Engineer: The target is the molybdopterin synthase catalytic subunit from Acinetobacter: MTFSRIQDTPLRVESFAPIQQFPQCGGIGVFIGTVRNHHDGQAVQALKYTAYAPVAEKMIRQIEQDIQQKHQVHYVRVIHRVGYLDIGEKAILAIAYAEHRREAFAACEEAVERVKHEVPVWKEEFYLDGTSQFVSGCCIRHDHATV

The starting antibody Fv, with heavy (HC) and light (LC) chains each numbered sequentially, is: VH: QVQLQESGAELVRPGASVKLSCKASGYTNTSNKTNWVKQRPGQGLEWIGNINTSIGHANYNQKFKDKATLTVDKSSNTAYIQLSSPTSEDSAVYYCTRRYDGQYYWGQGTTLTVSA VL: DIQLTQSPALMSASPGEKVTMTCSASSSVDSVYWYQQKPRSSPKPWIYLTSYLASGVPARFSGSGSGTSYSLTISSMEAEDAATYYCQQRSPVKLTFGGGTKLELK

This is the structural model for those sequences.
Amino acid sequence: MTFSRIQDTPLRVESFAPIQQFPQCGGIGVFIGTVRNHHDGQAVQALKYTAYAPVAEKMIRQIEQDIQQKHQVHYVRVIHRVGYLDIGEKAILAIAYAEHRREAFAACEEAVERVKHEVPVWKEEFYLDGTSQFVSGCCIRHDHATV
Amino acid sequence: QVQLQESGAELVRPGASVKLSCKASGYTNTSNKTNWVKQRPGQGLEWIGNINTSIGHANYNQKFKDKATLTVDKSSNTAYIQLSSPTSEDSAVYYCTRRYDGQYYWGQGTTLTVSA
Amino acid sequence: DIQLTQSPALMSASPGEKVTMTCSASSSVDSVYWYQQKPRSSPKPWIYLTSYLASGVPARFSGSGSGTSYSLTISSMEAEDAATYYCQQRSPVKLTFGGGTKLELK
């Protein structure tokens, strides 16, 4: 069965986490990115992700391989949802298997960051006032975080 | 799993305002929208509108914006539809539905009869 | 707003026949949902996101399509399949339903 990294159905962790394949691994890192109800102070009611799947699939596979090599981890997979999403739905899911938890979390975090910044997945946000806006693939918040 | 329980059948006179309810229970996302759908006897399904159960924001089908008012009680996770000045054309089954895990879950329907 | 037109409005099929009904959108949509409704019952989720069967739906059902053209197919009609079928879309927060296809057992 082929593993799709771009999916139009709800993302499920159990779809790509076969525990028995890596008995040497004692750490599994999981990241679940969900749709928030706001962006930059505006109330969001829905959003849409779009990607050209053949290109996005190829790029995600390359990122997974690079991360596995760099962090010396056994398994890294990232799945991105496309189509219309409501608040709270899972937009991105990542998993990493490593011998220890630190490497698993590091690989998982970097995999998500690279996919969000490098892979062309377009996001259109729909606001309560009926307007919409395209936001290029990633929201970088480190310089604009509010507590 | 989501379960939607609608209020019981109603018989009203023309002009007497009516309010129907839809209570969600089980595993729910409080940010999900509750949709209302009308079906007259022998007719198809018409979307009336939806309401965000967390903040009370509603979206309406333009056809129904002067007929229906959608509200919520967040504490009981109950959505309401109020029909103003009912006529015989408002006699229908009213369904609520919510999207969860990619699918739409439906209440059992509330039959509204507006007597002549 | 997007309009969904279902065709045919009424059809009959004998047990074992292949059944195909269509749902056409006035402009491109991402996907459609299909519901089965029998008399005195609420609509039941049947096919979601164009091609995925809801829980408990027999494997003889399938859905397909993209853009403005979608279909529901029954590979081999059974008596219990007699019902009315509705298609539905969302865009982006509003729902639209087709007028329905009534499928009768011949």
């Amino acid at each position: 069965m082929t593993f799709s990294r771009i999916q139009d159905t709800p993302l499920r962790v159990e779809s790509f986490a076969p525990i028995q394949q890596f008995p040497q691994c004692g750490g599994i890192g999981v990241f679940i990115g969900t749709v928030r109800n706001h962006h930059d102070g505006q109330a969001v009611q829905a959003l849409k992700y779009t990607a050209y799947a053949p290109v996005a699939e190829k790029m995600i596979r390359q990122i997974e391989q690079d991360i596995q090599q760099k962090h010396q981890v056994h398994y890294v997979r990232v799945i991105h949802r496309v189509g219309y999403l409501d608040i709270g739905e899972k937009a991105i899911l990542a998993i990493a298997y490593a011998e220890h938890r630190r490497e698993a979390f590091a690989a998982c975090e970097e995999a998500v960051e690279r996919v969000k910044h490098e892979v062309p997945v377009w996001k259109e946000e729909f606001y309560l006032d009926g307007t919409s806006q395209f936001v290029s693939g990633c929201c970088i918040r480190h310089d604009h975080a509010t507590v | 799993q989501v379960q939607l329980q609608e209020s019981g059948a109603e018989l009203v006179r023309p002009g007497a305002s009516v309010k129907l309810s839809c209570k969600a229970s089980g595993y729910t996302n409080t940010s999900n929208k509750t949709n209302w759908v009308k079906q007259r006897p022998g007719q198809g399904l018409e979307w009336i509108g939806n309401i965000n159960t967390s903040i009370g924001h509603a979206n309406y089908n333009q056809k129904f914006k002067d007929k229906a008012t959608l509200t919520v009680d967040k504490s009981s996770n109950t959505a309401y539809i109020q029909l103003s000045s009912p006529t015989s054309e408002d006699s229908a089954v009213y369904y609520c539905t919510r999207r969860y895990d990619g699918q739409y879950y439906w209440g059992q329907g509330t039959t509204l009869t507006v007597s002549a | 707003d997007i309009q969904l037109t279902q065709s045919p409005a009424l059809m009959s099929a004998s047990p074992g026949e292949k059944v195909t009904m269509t749902c056409s959108a006035s402009s491109s949509v991402d996907s459609v949902y299909w519901y089965q409704q029998k008399p005195r019952s609420s609509p039941k989720p049947w096919i979601y996101l164009t091609s995925y069967l809801a829980s408990g739906v027999p494997a003889r059902f399938s859905g397909s399509g993209s853009g403005t053209s979608y279909s529901l197919t029954i590979s081999s009609m059974e008596a219990e399949d007699a019902a009315t079928y509705y298609c539905q879309q969302r865009s982006p927060v509003k729902l639209t339903f087709g007028g329905g296809t009534k499928l009768e057992l011949k």

Analyst: Every structure and outcome here is a computer prediction, with nothing measured in a lab.

Engineer: Round one changes HC D to A at position 101 and LC Y to F at position 52. D101, in CDR-H3, salt-bridges target R12; Y52, in CDR-L2, hydrogen-bonds to target D8 and touches T9. Does the binder become less sticky?

Analyst: Yes, far less sticky in the prediction. No reliable pose emerges. Both mutations remove polar groups that engaged this target loop, so either could be responsible.

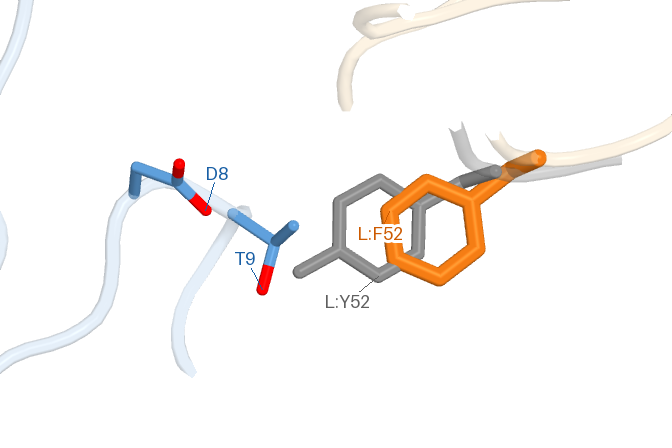
LC Y to F at position 52 near target D8 and T9, with old side chain gray, new orange and target blue. Dashes in these pictures mark polar contacts in a single prediction; the text goes by what most predictions agree on, which may be fewer bonds.

Engineer: Next, HC H to I at position 57 and LC R to M at position 90. H57, in CDR-H2, touches target L128 and hydrogen-bonds to its backbone; R90, in CDR-L3, rests on target Y84 and salt-bridges D86. Weaker or stronger?

Analyst: Much weaker, as modelled, with no dependable placement. Neither greasy replacement can supply its predecessor's polar bond, which may explain it.

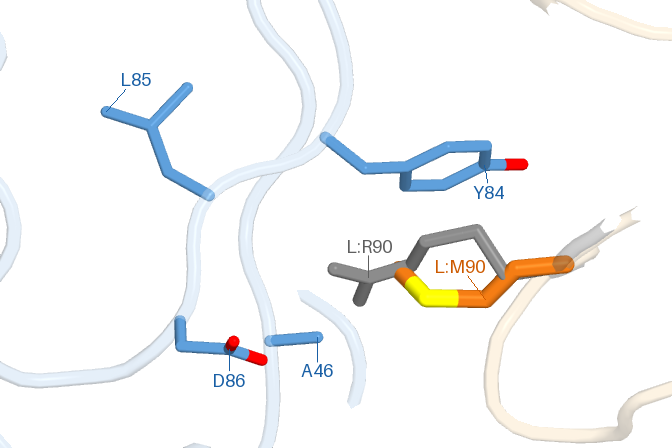
LC R to M at position 90, near target Y84 and D86.

Engineer: Take HC R to N at position 99 and LC L to R at position 49. R99, in CDR-H3, salt-bridges target D86 and E89 near the like-charged R81; L49, in CDR-L2, touches target T9. Is the interaction reinforced?

Analyst: No, likely left about as is, so the template stays. N99 makes no stable contact, but HC K33 picks up target D86, perhaps compensating. R49 hydrogen-bonds to target D8's backbone while approaching R81's positive charge.

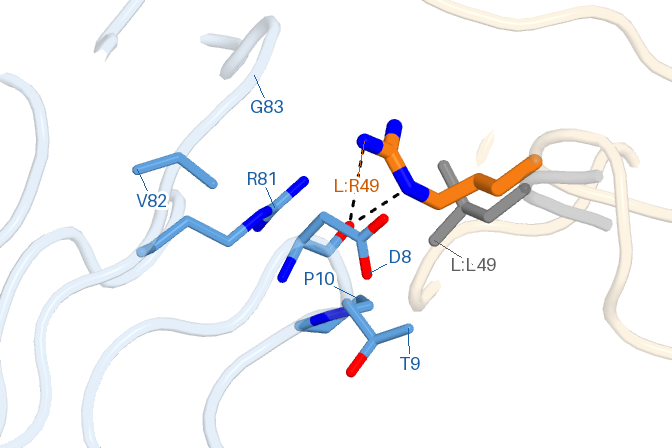
LC L to R at position 49, near target D8, T9 and R81.

Engineer: Consider LC R to W at position 90 and S to D at position 91. R90 engages target Y84 and D86; S91 grazes Y84. A better or worse binder?

Analyst: A far worse one, by prediction, with no trustworthy pose. Trading a positive charge for a negative neighbour plausibly suits acidic target D86 poorly.

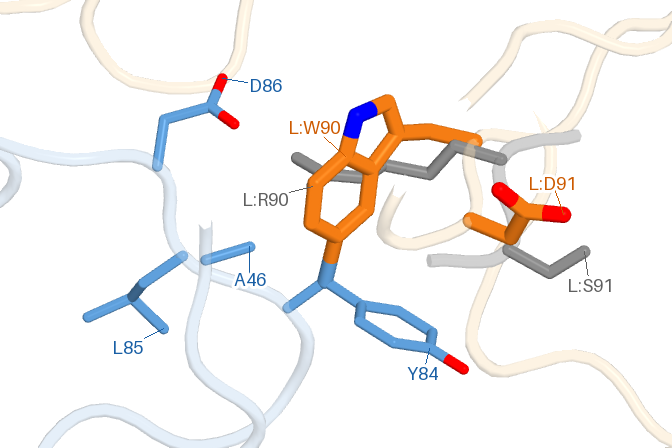
LC R to W at position 90 and S to D at position 91, near target Y84 and D86.

Engineer: Now LC L to G at position 49, which touches target T9, and S to T at position 91, which brushes Y84. Less sticky?

Analyst: Yes, predicted less sticky. G49 has no side chain to cover T9, and T91 still only brushes Y84. Contacts also vanish from HC S31 to target I87, HC K33 to Q45 and LC R90 to Y84, suggesting wider loosening.

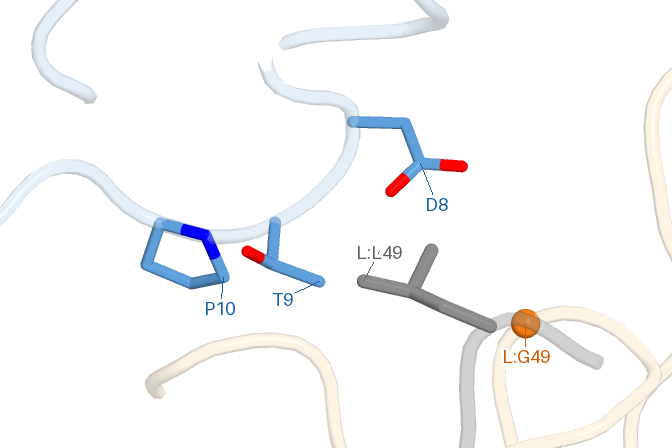
LC L to G at position 49, near target T9.

Engineer: Then HC N to S at position 29 and G to Y at position 102. N29, in CDR-H1, hydrogen-bonds to target I87's backbone; G102, in CDR-H3, skims target P10 and E89. Weaker or stronger?

Analyst: Predicted far weaker, and the pose is uncertain. Serine may be too short for that bond, or tyrosine too bulky for glycine's place.

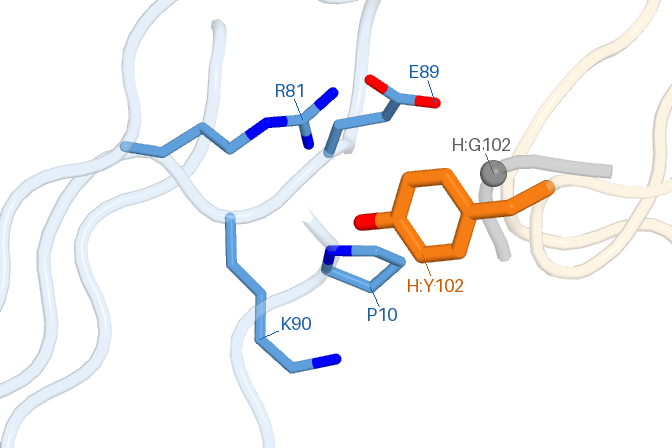
HC G to Y at position 102, near target P10 and E89.

Engineer: What about HC H to K at position 57, against target L128, and R to Y at position 99, paired with D86 and E89? Is binding reinforced?

Analyst: No, likely undermined. K57 keeps the L128 contacts, while Y99 swaps salt bridges for hydrogen bonds to target R81 and E89. LC R90 gains bonds to Y84 and E89, but LC V93 leaves Q45. These mixed changes give no clear cause.

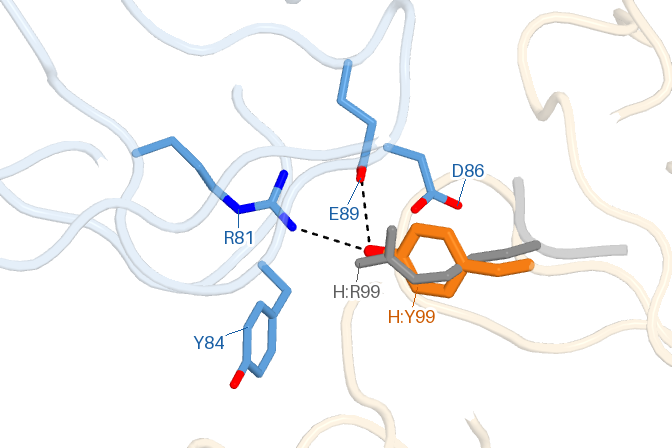
HC R to Y at position 99, near target R81, D86 and E89.

Engineer: This round has HC S to T at position 31 alone, a CDR-H1 residue resting on target I87. Better or worse?

Analyst: Neither; predicted binding stays comparable. T31 keeps that contact and adds a hydrogen bond to I87's backbone, apparently worth little. The template is unchanged.

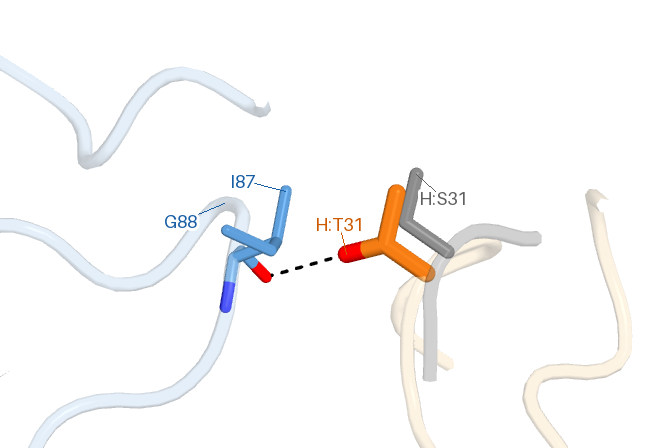
HC S to T at position 31, near target I87 and G88.

Engineer: Next come HC D to L at position 101, target R12's partner, and LC L to R at position 49, against T9. Less sticky?

Analyst: Yes, computed to be far less sticky, without a credible pose. R49 was tolerated in another pairing, so suspicion falls on losing D101's charge.

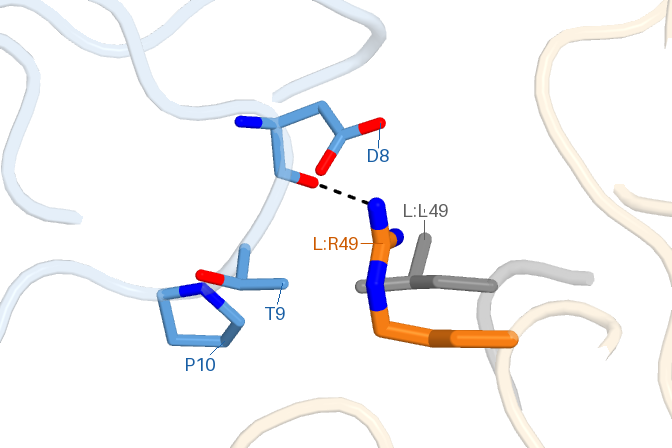
LC L to R at position 49, near target D8, T9 and P10.

Engineer: Take HC R to K at position 99 alone, where arginine bridges target D86 and E89 beside R81. Weaker or stronger?

Analyst: Stronger, as predicted, and K99 enters the template. Both salt bridges survive, though HC S31 leaves target I87. Lysine's smaller charged tip may fit better beside R81, although some repulsion may remain.

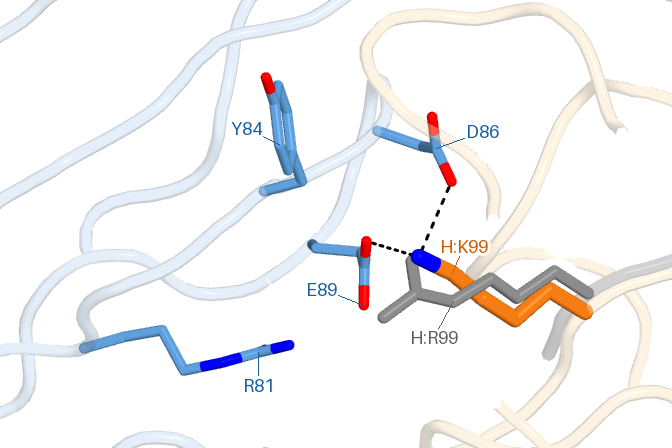
HC R to K at position 99, near target R81, D86 and E89.

Engineer: Now LC D to I at position 30 and L to V at position 49. In this template D30, in CDR-L1, touches target G83 and Y84, and L49 touches T9. Is binding reinforced?

Analyst: No, likely about unchanged, so neither is kept. I30 adds target K48 and V49 adds D8, while LC S91 leaves Y84. Both sites seem to tolerate branched hydrophobic side chains.

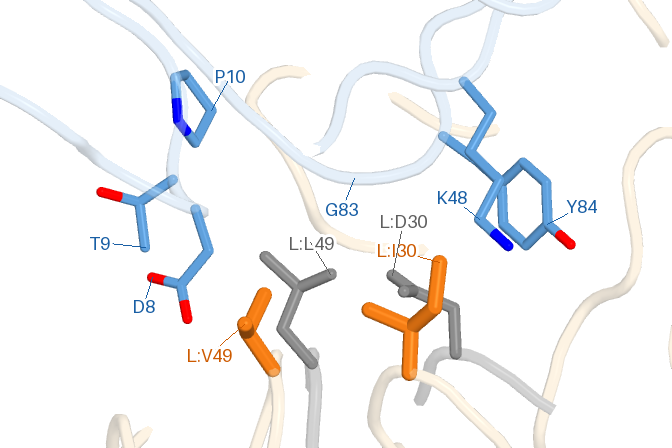
LC D to I at position 30 and L to V at position 49, near target K48, Y84 and T9.

Engineer: Consider HC D to W at position 101 and LC V to L at position 93. D101 touches target P10 and salt-bridges R12; V93, in CDR-L3, touches target Q45. Better or worse?

Analyst: A far worse predicted binder. W101 lies against P10 and R12, and L93 still meets Q45. Packing probably cannot replace the charge pair.

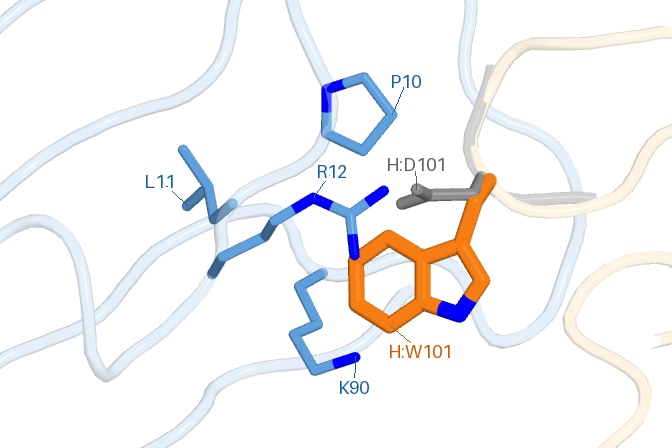
HC D to W at position 101, near target P10 and R12.

Engineer: Then HC I to L at position 55, in CDR-H2 against target L128, and LC P to G at position 92, in CDR-L3 against Y84 and F126. Less sticky?

Analyst: No, predicted stickier, and both join the template. L55 grazes target N37 and I87, and G92's backbone hydrogen-bonds to Y84, which LC D30 and S91 stop touching. Removing proline frees a backbone NH and adds flexibility, which may help, but the credit can't be divided.

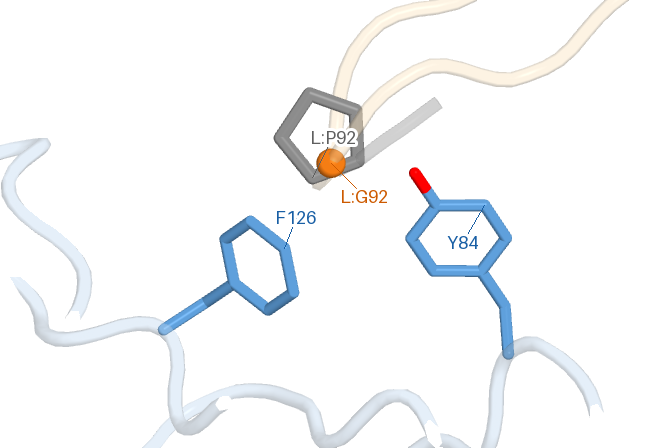
LC P to G at position 92, near target Y84 and F126.

Engineer: What about LC L to V at position 49, on target T9, and R to G at position 90, on Y84 and D86? Weaker or stronger?

Analyst: Far weaker in the model, with no convincing pose. V49 was tolerated earlier, so losing R90's charge and reach is the likelier cause.

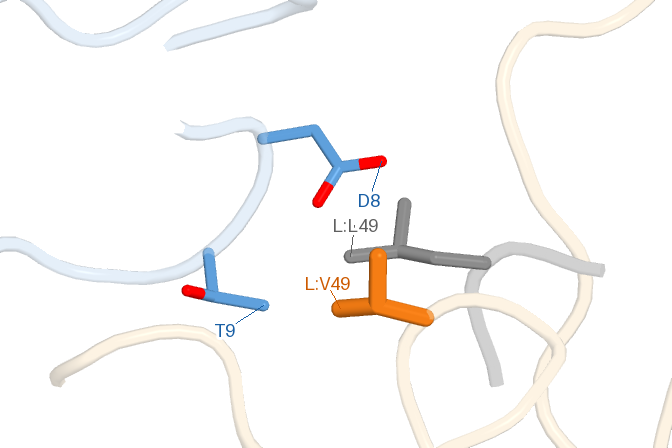
LC L to V at position 49, near target D8 and T9.

Engineer: Next, LC D to E at position 30, now salt-bridging target K48, and V to F at position 93, on Q45. Is binding reinforced?

Analyst: No, likely undermined. E30 keeps the bridge and touches target G83 and Y84; F93 touches Q45 and G130. These added contacts don't explain the decline.

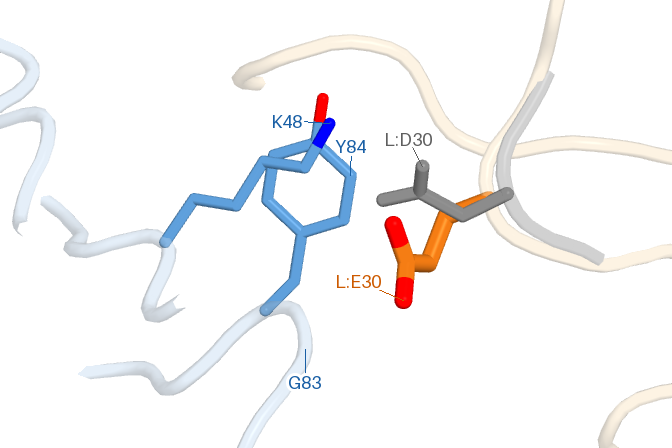
LC D to E at position 30, near target K48, G83 and Y84.

Engineer: Take HC S to Y at position 31 and K to M at position 33, both in CDR-H1. S31 now hydrogen-bonds to target D86; K33 salt-bridges D86 and bonds to Q45's backbone. Better or worse?

Analyst: A better binder, by prediction, and both enter the template. Y31 lies against target I87, M33 against Q45, and HC N29 regains its bond to I87's backbone. Nonpolar packing may suit this patch, since HC K99 and LC R90 already serve D86. Neither mutation is isolated.

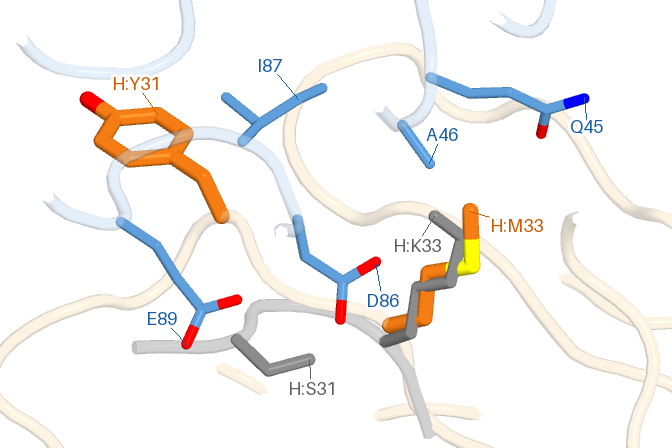
HC S to Y at position 31 and K to M at position 33, near target Q45, D86 and I87.

Engineer: Now HC S to Q at position 54, in CDR-H2 without stable contact, and K to H at position 99, bridging target D86 and E89. Less sticky?

Analyst: Yes, predicted less sticky, so the template stays. Q54 still makes no lasting contact, H99 only hydrogen-bonds to D86, and LC L49 leaves target T9. Mostly neutral histidine probably serves these acids less well than lysine.

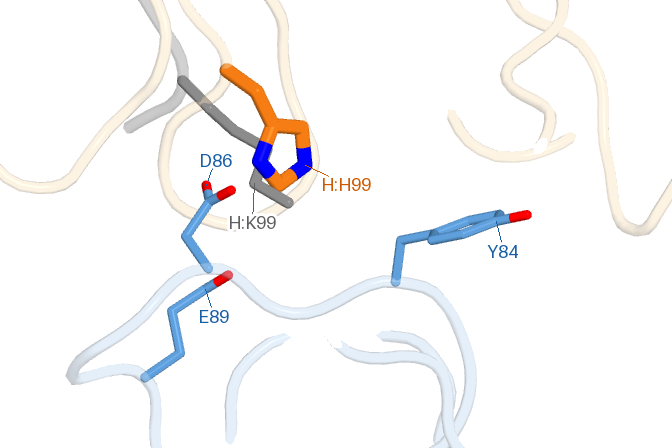
HC K to H at position 99, near target D86 and E89.

Engineer: Which design comes out best?

Analyst: The one with HC Y31, M33, L55 and K99 plus LC G92. It has a confident modelled interface and is predicted to bind far better than the start: VH: QVQLQESGAELVRPGASVKLSCKASGYTNTYNMTNWVKQRPGQGLEWIGNINTSLGHANYNQKFKDKATLTVDKSSNTAYIQLSSPTSEDSAVYYCTRKYDGQYYWGQGTTLTVSA VL: DIQLTQSPALMSASPGEKVTMTCSASSSVDSVYWYQQKPRSSPKPWIYLTSYLASGVPARFSGSGSGTSYSLTISSMEAEDAATYYCQQRSGVKLTFGGGTKLELK

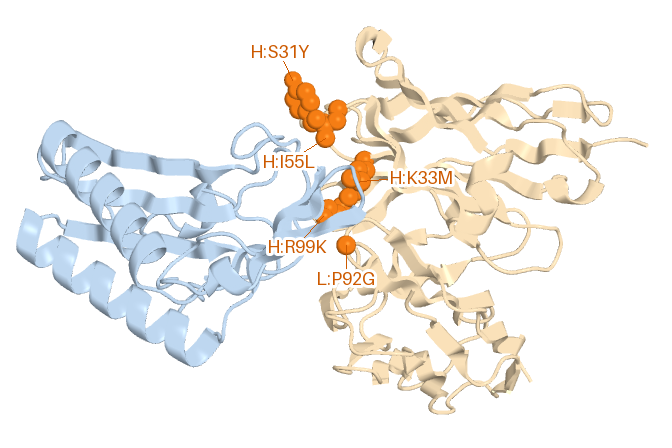
The whole final complex, target pale blue and binder pale orange, with side chains differing from the start as orange spheres.

Engineer: What does this target want from a binder?

Analyst: The predictions favor matched charges: HC D101 facing target R12, LC R90 facing D86, and lysine at HC 99 spanning D86 and E89. Around them, they favor nonpolar packing by HC Y31, M33 and L55 on target I87 and Q45, a hydrophobic side chain at LC 49 on T9, and glycine at LC 92 beside Y84. They support keeping the hydrogen bonds from HC N29, H57 and N59 and LC Y52 to target I87, L128, Q45 and D8, respectively.

Above all, they argue against replacing HC D101 or LC R90, and more tentatively against enlarging HC G102 or LC V93, though those changes always came paired with others. Extra contacts alone do not ensure better predicted binding.